Target: demethyldecarbamoylnovobiocin O-methyltransferase from Methylomirabilis.

Target sequence: MLRYLTKKCIPQSVVNSLLLTFPSLYPGLRYESQLSEDQMAVLSGISGKGLPGNVIECGVYRGGTTVLMALYLKNTRIAKKIYALDSFSSFPADEVNEEIRRGLVPDQGRAAFTSTSSDYVQRKVDRLGLHDMIEIVPGYFEDTLDTIKDTFCLALIDCDLEKSAELCLTMLWDRMVKGGSIVVDDYTNPGYPGARIASDRFLSTVSYAQQHVCHGLLVIEK

Starting minibinder: GPPELARQVRIVADDGEYPLSVRRAALRVVQIVEANESGVLTPEFMAELERAARRFLRAYNRYRA

Co-folded model of the target and the binder:
Amino acid sequence: MLRYLTKKCIPQSVVNSLLLTFPSLYPGLRYESQLSEDQMAVLSGISGKGLPGNVIECGVYRGGTTVLMALYLKNTRIAKKIYALDSFSSFPADEVNEEIRRGLVPDQGRAAFTSTSSDYVQRKVDRLGLHDMIEIVPGYFEDTLDTIKDTFCLALIDCDLEKSAELCLTMLWDRMVKGGSIVVDDYTNPGYPGARIASDRFLSTVSYAQQHVCHGLLVIEK
Amino acid sequence: GPPELARQVRIVADDGEYPLSVRRAALRVVQIVEANESGVLTPEFMAELERAARRFLRAYNRYRA
């Protein structure tokens, strides 16, 4: 009978060097992003359409999706900026708990991670040479979204709470360029209905060109 | 680039807490870079290195699954 062993993560510096040397490996780096390779291709298809406007991500966590989007743009020579918005005050209890279960982080370290979450993502960005493309904007969405004076071809909403998803949808819609898309993660996830509830309510209040579901992502085209 | 990749991947190759399958795949990446004594990044060298890096990532993902 095999015992479960604590499975060790490779250092972030190793992951970063893989991506810097071979950006084509980014779809296989699930550890960096919670999105699948097919889901990342949906995002790339939107940001690569040749529309004006930049990119915004609401809900960043470890910055895996953030850097993967930037690497796609960099490698295809598409000049766009990514705004990465997260409170970082809710830096994942799930990640800290997982690291504690693996013996990597002591229990006492939980409070220290809230002040270093933005620093963690910034270091990943800097190591990958992406600092000119990515602006990390820490804070609650109600405090940060209106500070950004820009328009978007792609807005990714990866929020845990129904209220946060609704706020992001409402505040971003008028800033989407024509033909641009808002993408909502976890739309088809029955265990986490908040994104679906917020999205379905929002869709009843606006005119949009089309909407469809692709690999569990809701895509709303303006 | 390749020299930095080899330096970083060696961290995994040298760490006995990883299973042999992961350590061997990591070491192969390092060996390809170190065997490139000229330092010239030919398309053939880069293709071989990318293949080894992909195998390393696959071995790691299987271990983590």

All structures and effects on binding were computationally predicted, and none was measured.

## Design 1

The binder mutations were L to M at position 5 and D to N at position 15. L5 had rested against target S17, L18, T21 and F22, and D15 had formed a salt bridge with target K8. The predicted effect on binding was neutral, so the starting design remained the running best. Methionine kept the same partners, while uncharged asparagine gave up the salt bridge, suggesting that this bridge was dispensable.

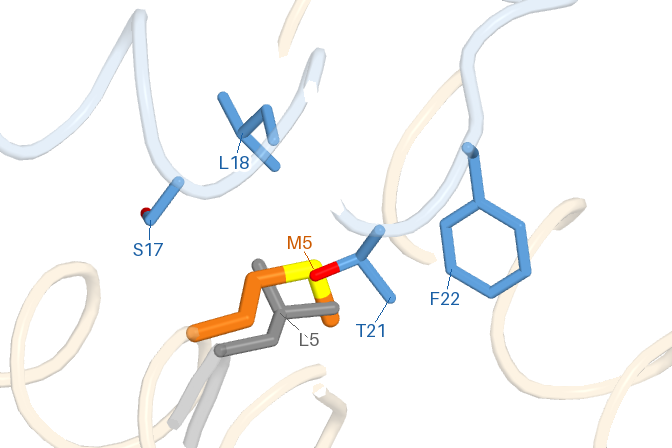
L to M at binder position 5, with the old side chain gray, the new one orange, and target S17, L18, T21 and F22 blue. These views use one predicted model apiece and draw its polar contacts as dashes; the description keeps to bonds found in a majority of the models.

## Design 2

This design combined Q to N at position 8, I to L at position 11 and N to H at position 61. Q8 had hydrogen-bonded to target S13 and touched V14 and S17, I11 had grazed target P11 and S13, and N61 had bonded to the backbone of target G28. Predicted binding improved greatly, making this the running best.

N8 kept glutamine's contacts, L11 had no stable partner, and H61 only brushed target L29. A salt bridge appeared between binder E4 and target R123 and may have helped, but no single mutation could be credited.

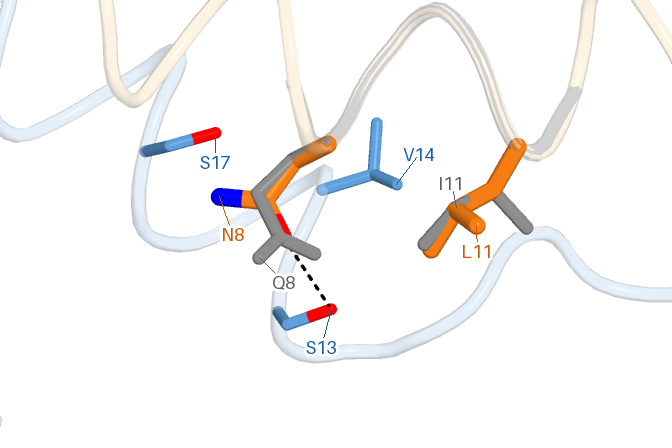
Q to N at position 8 and I to L at position 11, with target S13, V14 and S17 and the old binder overlaid on the new pose.

## Design 3

M to W at position 46 came with R to M at position 64. M46 had lain against target F22, while R64 had touched target K7 and hydrogen-bonded to its backbone. The pair was a predicted improvement and was carried forward. W46 stayed on F22, and M64 lay against target K7 and C9. A broad aromatic ring may have suited the phenylalanine, and removing a positive charge near the target's lysines may also have helped.

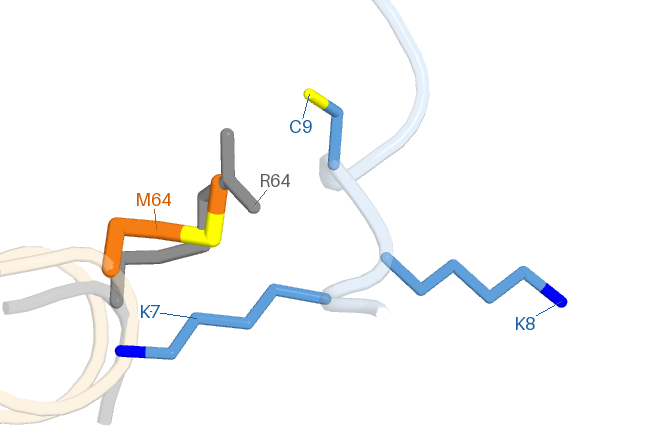
R to M at position 64, beside target K7, K8 and C9.

## Design 4

The mutations were N to Q at position 8, Q to S at position 31 and Y to T at position 60. N8 had contacted target S13, V14 and S17, and Q31 had no regular partner. Y60 had covered target C9 and I10, hydrogen-bonding to the I10 backbone. Modelled affinity fell far below that of the running best.

Q8 kept the same contacts and S31 made none, but T60 retained only the packing against I10. Binder V12, R54 and M64 also lost contacts, so a looser fit in this model was a plausible cause.

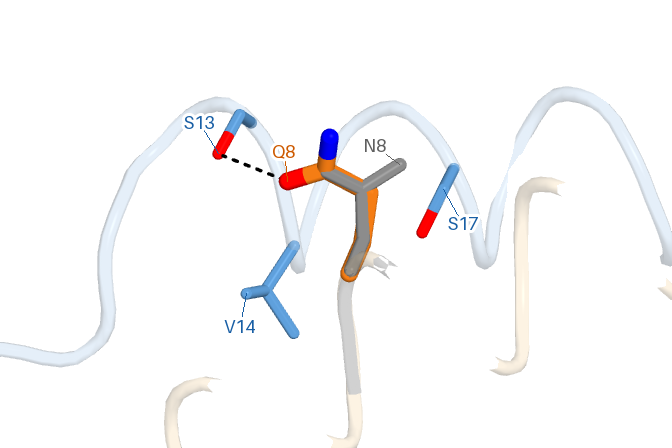
N to Q at position 8, with target S13, V14 and S17 and the old binder overlaid on the new pose.

## Design 5

L to M at position 5 was paired with A to F at position 53. L5 had touched target S17, L18 and T21, and A53 had sat against target F22. The computed verdict was strongly detrimental, and the binder could not be placed reliably. Since methionine had been tolerated in design 1, suspicion fell on the phenylalanine, which may have been too bulky for alanine's space.

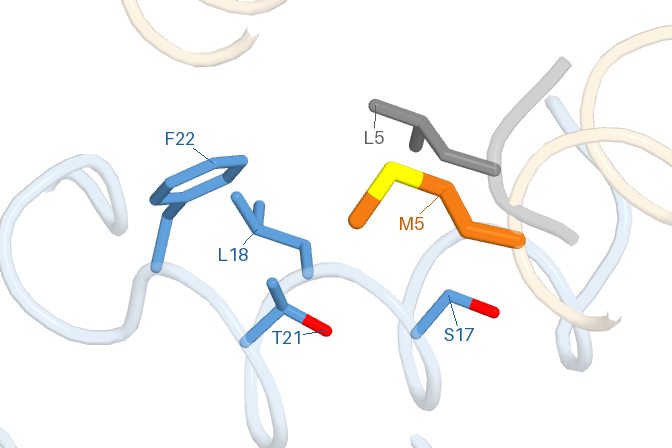
L to M at position 5, near target S17, L18, T21 and F22.

## Design 6

This design carried Y to F at position 18 and Y to I at position 63. Y18 had lain along target K8, C9 and I10, hydrogen-bonding to the C9 backbone. Y63 had leaned on target K7 and bonded to it and to the K8 backbone. The predicted effect was highly unfavorable for binding.

F18 preserved the packing but lacked the hydrogen bond, and I63 hardly reached K7. Bonds to this target loop's backbone probably mattered, though the two losses could not be weighed separately.

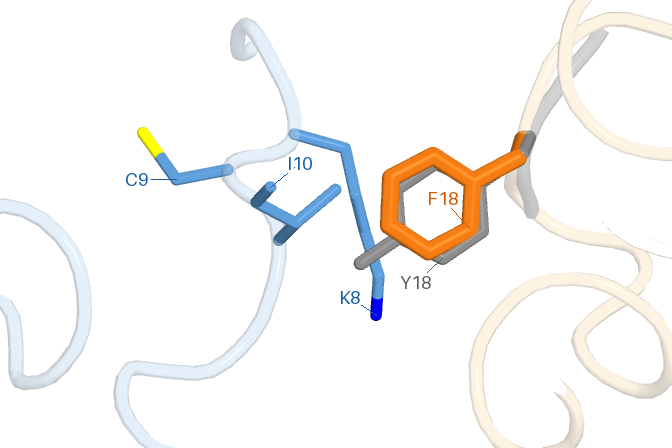
Y to F at position 18, with target K8, C9 and I10 and the old binder overlaid on the new pose.

## Design 7

A to R at position 47 accompanied Y to T at position 60. A47 had made no lasting contact, whereas Y60 had held target C9 and I10. Predicted binding worsened sharply. R47 found no partner, and T60 touched only I10, without the backbone hydrogen bond. Binder V12, R54 and M64 lost the same contacts as in design 4, which pointed to the shared threonine in these two designs.

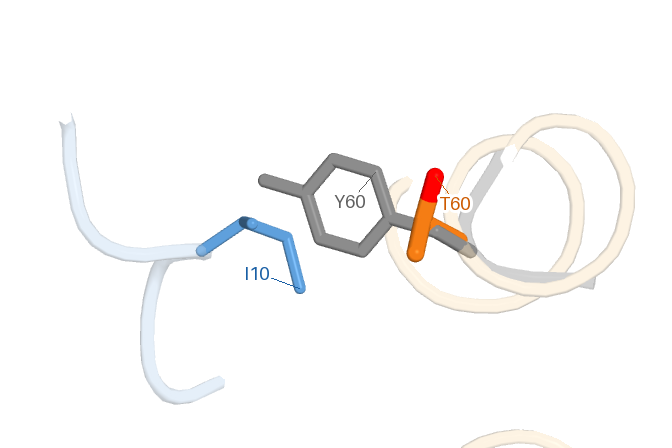
Y to T at position 60, with target I10 and the old binder overlaid on the new pose.

## Design 8

The mutations were N to Q at position 8, A to G at position 35 and Y to T at position 60. N8 had met target S13, V14 and S17, and Y60 target C9 and I10, while A35 had no consistent contact. The combination was predicted to be a large setback. The contacts lost matched those in design 7, again with nothing gained in return. Glycine might also have weakened the binder's second helix.

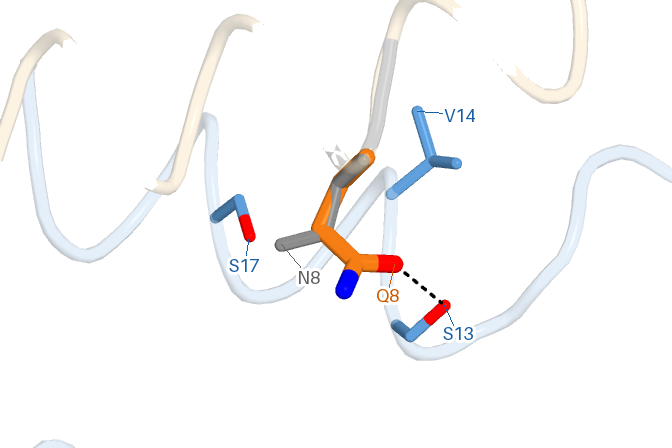
N to Q at position 8, beside target S13, V14 and S17, with the old binder superposed on the new pose.

## Design 9

This design combined N to F at position 8, V to L at position 12 and L to Y at position 49. N8 had hydrogen-bonded to target S13, V12 had touched target I10 and V14, and L49 had met target F22. Expected affinity was greatly diminished versus the running best. No trustworthy pose emerged, so contacts could not explain the result. All three side chains grew, which made crowding a reasonable guess.

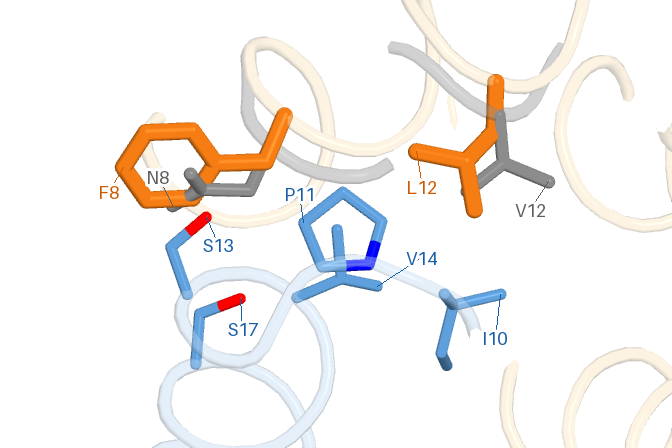
N to F at position 8 and V to L at position 12, placed on the earlier design's pose beside target I10, P11, S13, V14 and S17.

## Design 10

The mutations were P to A at position 3, N to Q at position 8 and Y to T at position 60. P3 had no stable partner, N8 had contacted target S13, V14 and S17, and Y60 had held target C9 and I10. The computed verdict was beneficial, and this became the running best.

A3 made no lasting contact, Q8 kept the same partners, and T60 again touched only I10. This time, however, binder Y63 gained packing against target K8 and I10, and binder L11 reached target V14, perhaps compensating for the missing ring. Replacing proline may have altered the start of the first helix, but the contacts did not show why this design settled differently from designs 4 and 8.

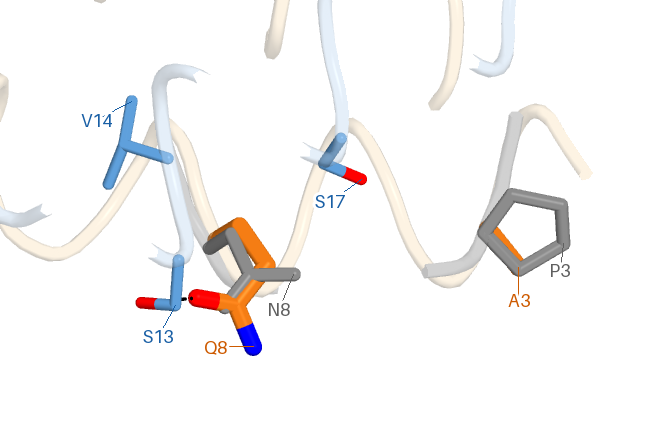
N to Q at position 8 and P to A at position 3, with target S13, V14 and S17.

## Design 11

This design carried L to V at position 5, L to E at position 11 and R to M at position 54. L5 had touched target S17, L18 and T21, L11 target V14, and R54 target L25. The modelled effect on binding was very unfavorable. V5 no longer reached L18, and E11 left V14. M54 stayed on L25, although binder L57 lost it. Thinner hydrophobic coverage was a likely reason, despite some new packing by binder V9 and W46.

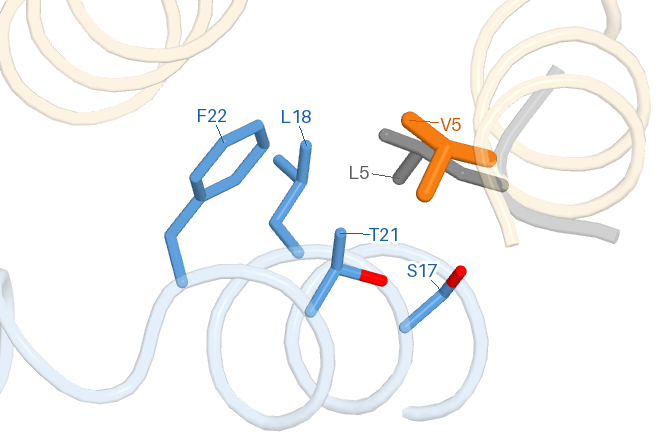
L to V at position 5, near target S17, L18, T21 and F22.

## Design 12

The mutations were L to Y at position 5, R to Y at position 54 and Y to F at position 63. L5 had met target S17, L18 and T21, and R54 target L25. Y63 had spanned target K7, K8 and I10, with hydrogen bonds to both lysines. Predicted binding became much worse.

Y5 gained a hydrogen bond to T21 but lost L18, and Y54 remained on L25. F63 let go of both lysines, keeping I10 and forming a backbone bond with it. Binder Q8 and L11 also lost packing, and the new bonds apparently did not cover these losses.

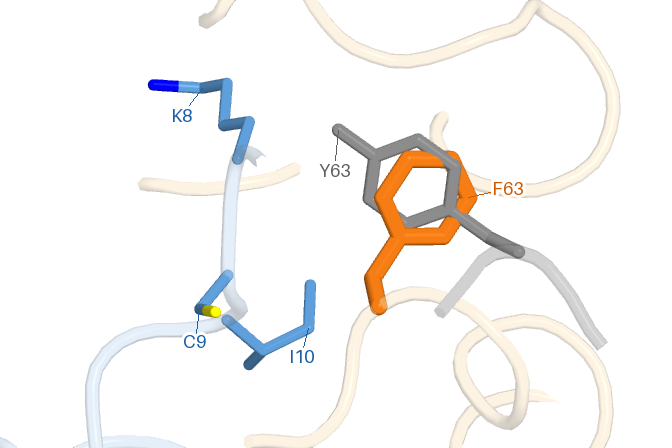
Y to F at position 63, with target K8, C9 and I10 and the old binder overlaid on the new pose.

## Design 13

A to M at position 53 was paired with R to A at position 54. A53 had nestled against target L18 and F22, and R54 against target L25. The pair was a major predicted setback. M53 kept both partners, but A54 scarcely reached L25, and binder Q8 and L11 lost packing against target S17 and V14, respectively. Methionine may have wedged the surfaces apart, or arginine's long chain may have been needed over L25.

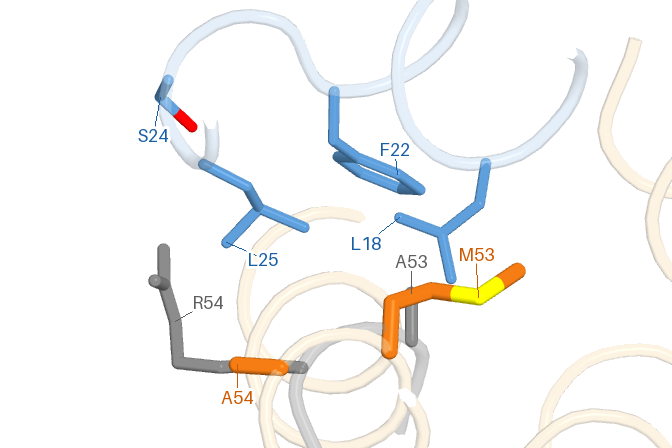
A to M at position 53 and R to A at position 54, with target L18, F22, S24 and L25.

## Design 14

L to D at position 11 came with Y to R at position 63. L11 had touched target V14, and Y63 had engaged target K7, K8 and I10. Computed affinity dropped far below that of the running best, and the binder's placement was uncertain. Both mutations looked chemically mismatched, with aspartate facing a nonpolar valine and arginine bringing positive charge toward two lysines.

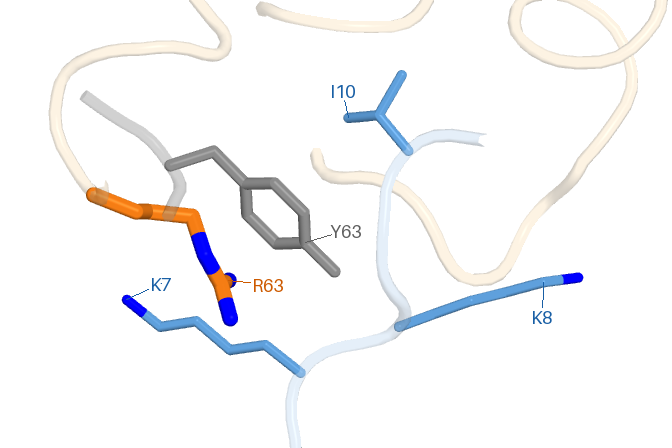
Y to R at position 63, placed on the earlier design's pose beside target K7, K8 and I10.

## Design 15

The mutations were G to Y at position 1, E to V at position 50 and H to L at position 61. G1 had grazed target T21, E50 had touched target F22 and hydrogen-bonded to S24, and H61 had rested on target L29. The predicted verdict was detrimental. Y1 found no steady partner, while V50 and L61 kept the packing against F22 and L29. Valine could not bond to S24, which may have outweighed packing gained elsewhere.

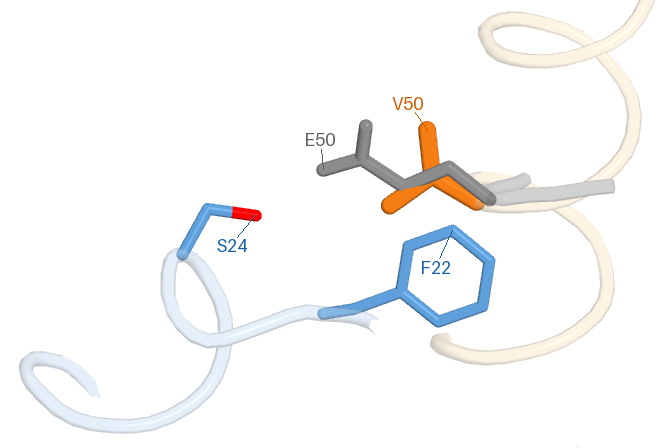
E to V at position 50, beside target F22 and S24.

## Design 16

This design combined Q to E at position 8, L to E at position 49 and A to E at position 53. Q8 had contacted target S13, V14 and S17, L49 target F22, and A53 target L18 and F22. The predicted effect on binding was strongly unfavorable, and no dependable pose was found. Burying negative charges against nonpolar L18 and F22 would probably have been costly.

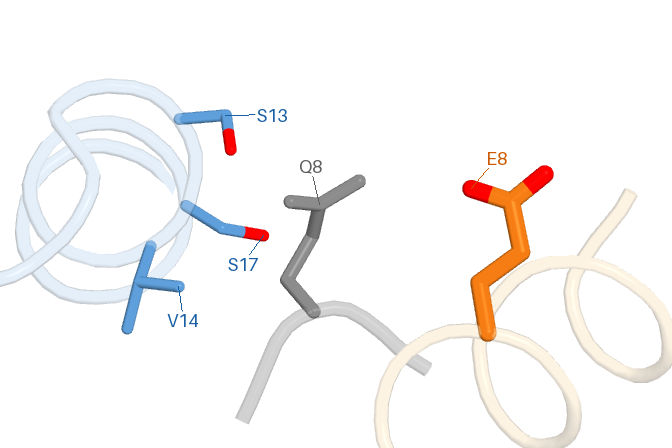
Q to E at position 8, placed on the earlier design's pose beside target S13, V14 and S17.

## Overall best design

Design 10 was the overall best, with predicted binding far better than that of the start.

Final sequence: GPAELARQVRLVADDGEYPLSVRRAALRVVQIVEANESGVLTPEFWAELERAARRFLRATHRYMA

It carried P to A at position 3, I to L at position 11, M to W at position 46, Y to T at position 60, N to H at position 61 and R to M at position 64. Position 8 had returned to glutamine.

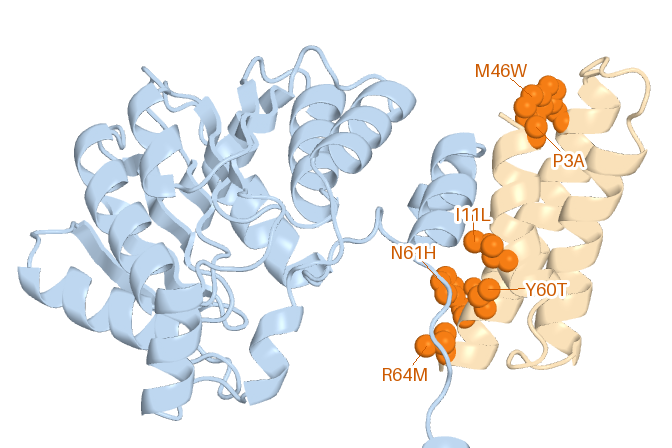
The final complex, with the target pale blue, the binder pale orange and side chains that differ from the start as orange spheres.

## What the target wanted from a binder

The predictions favored close nonpolar packing over target V14, L18, F22, L25 and L29. Binder L5, L11 and V12 supplied it from the first helix, and W46, L49, A53, F56, L57, H61 and the long chain of R54 from the third. At the edges they favored an amide at binder position 8 for target S13, and a hydrogen-bonding side chain such as binder E50 for target S24.

Along the target loop from K7 to I10, they favored tyrosines at binder positions 18 and 63, which both packed and bonded to the backbone, with acidic E17 and nonpolar M64 alongside. Threonine at position 60 depended on context, faring well only in the design where Y63 packed more broadly.

The choices to avoid, all inferred from designs with several mutations, were bulk at binder position 53, acidic residues at 11, 49 or 53, shorter side chains at 5 or 54, and replacement of Y18 or Y63.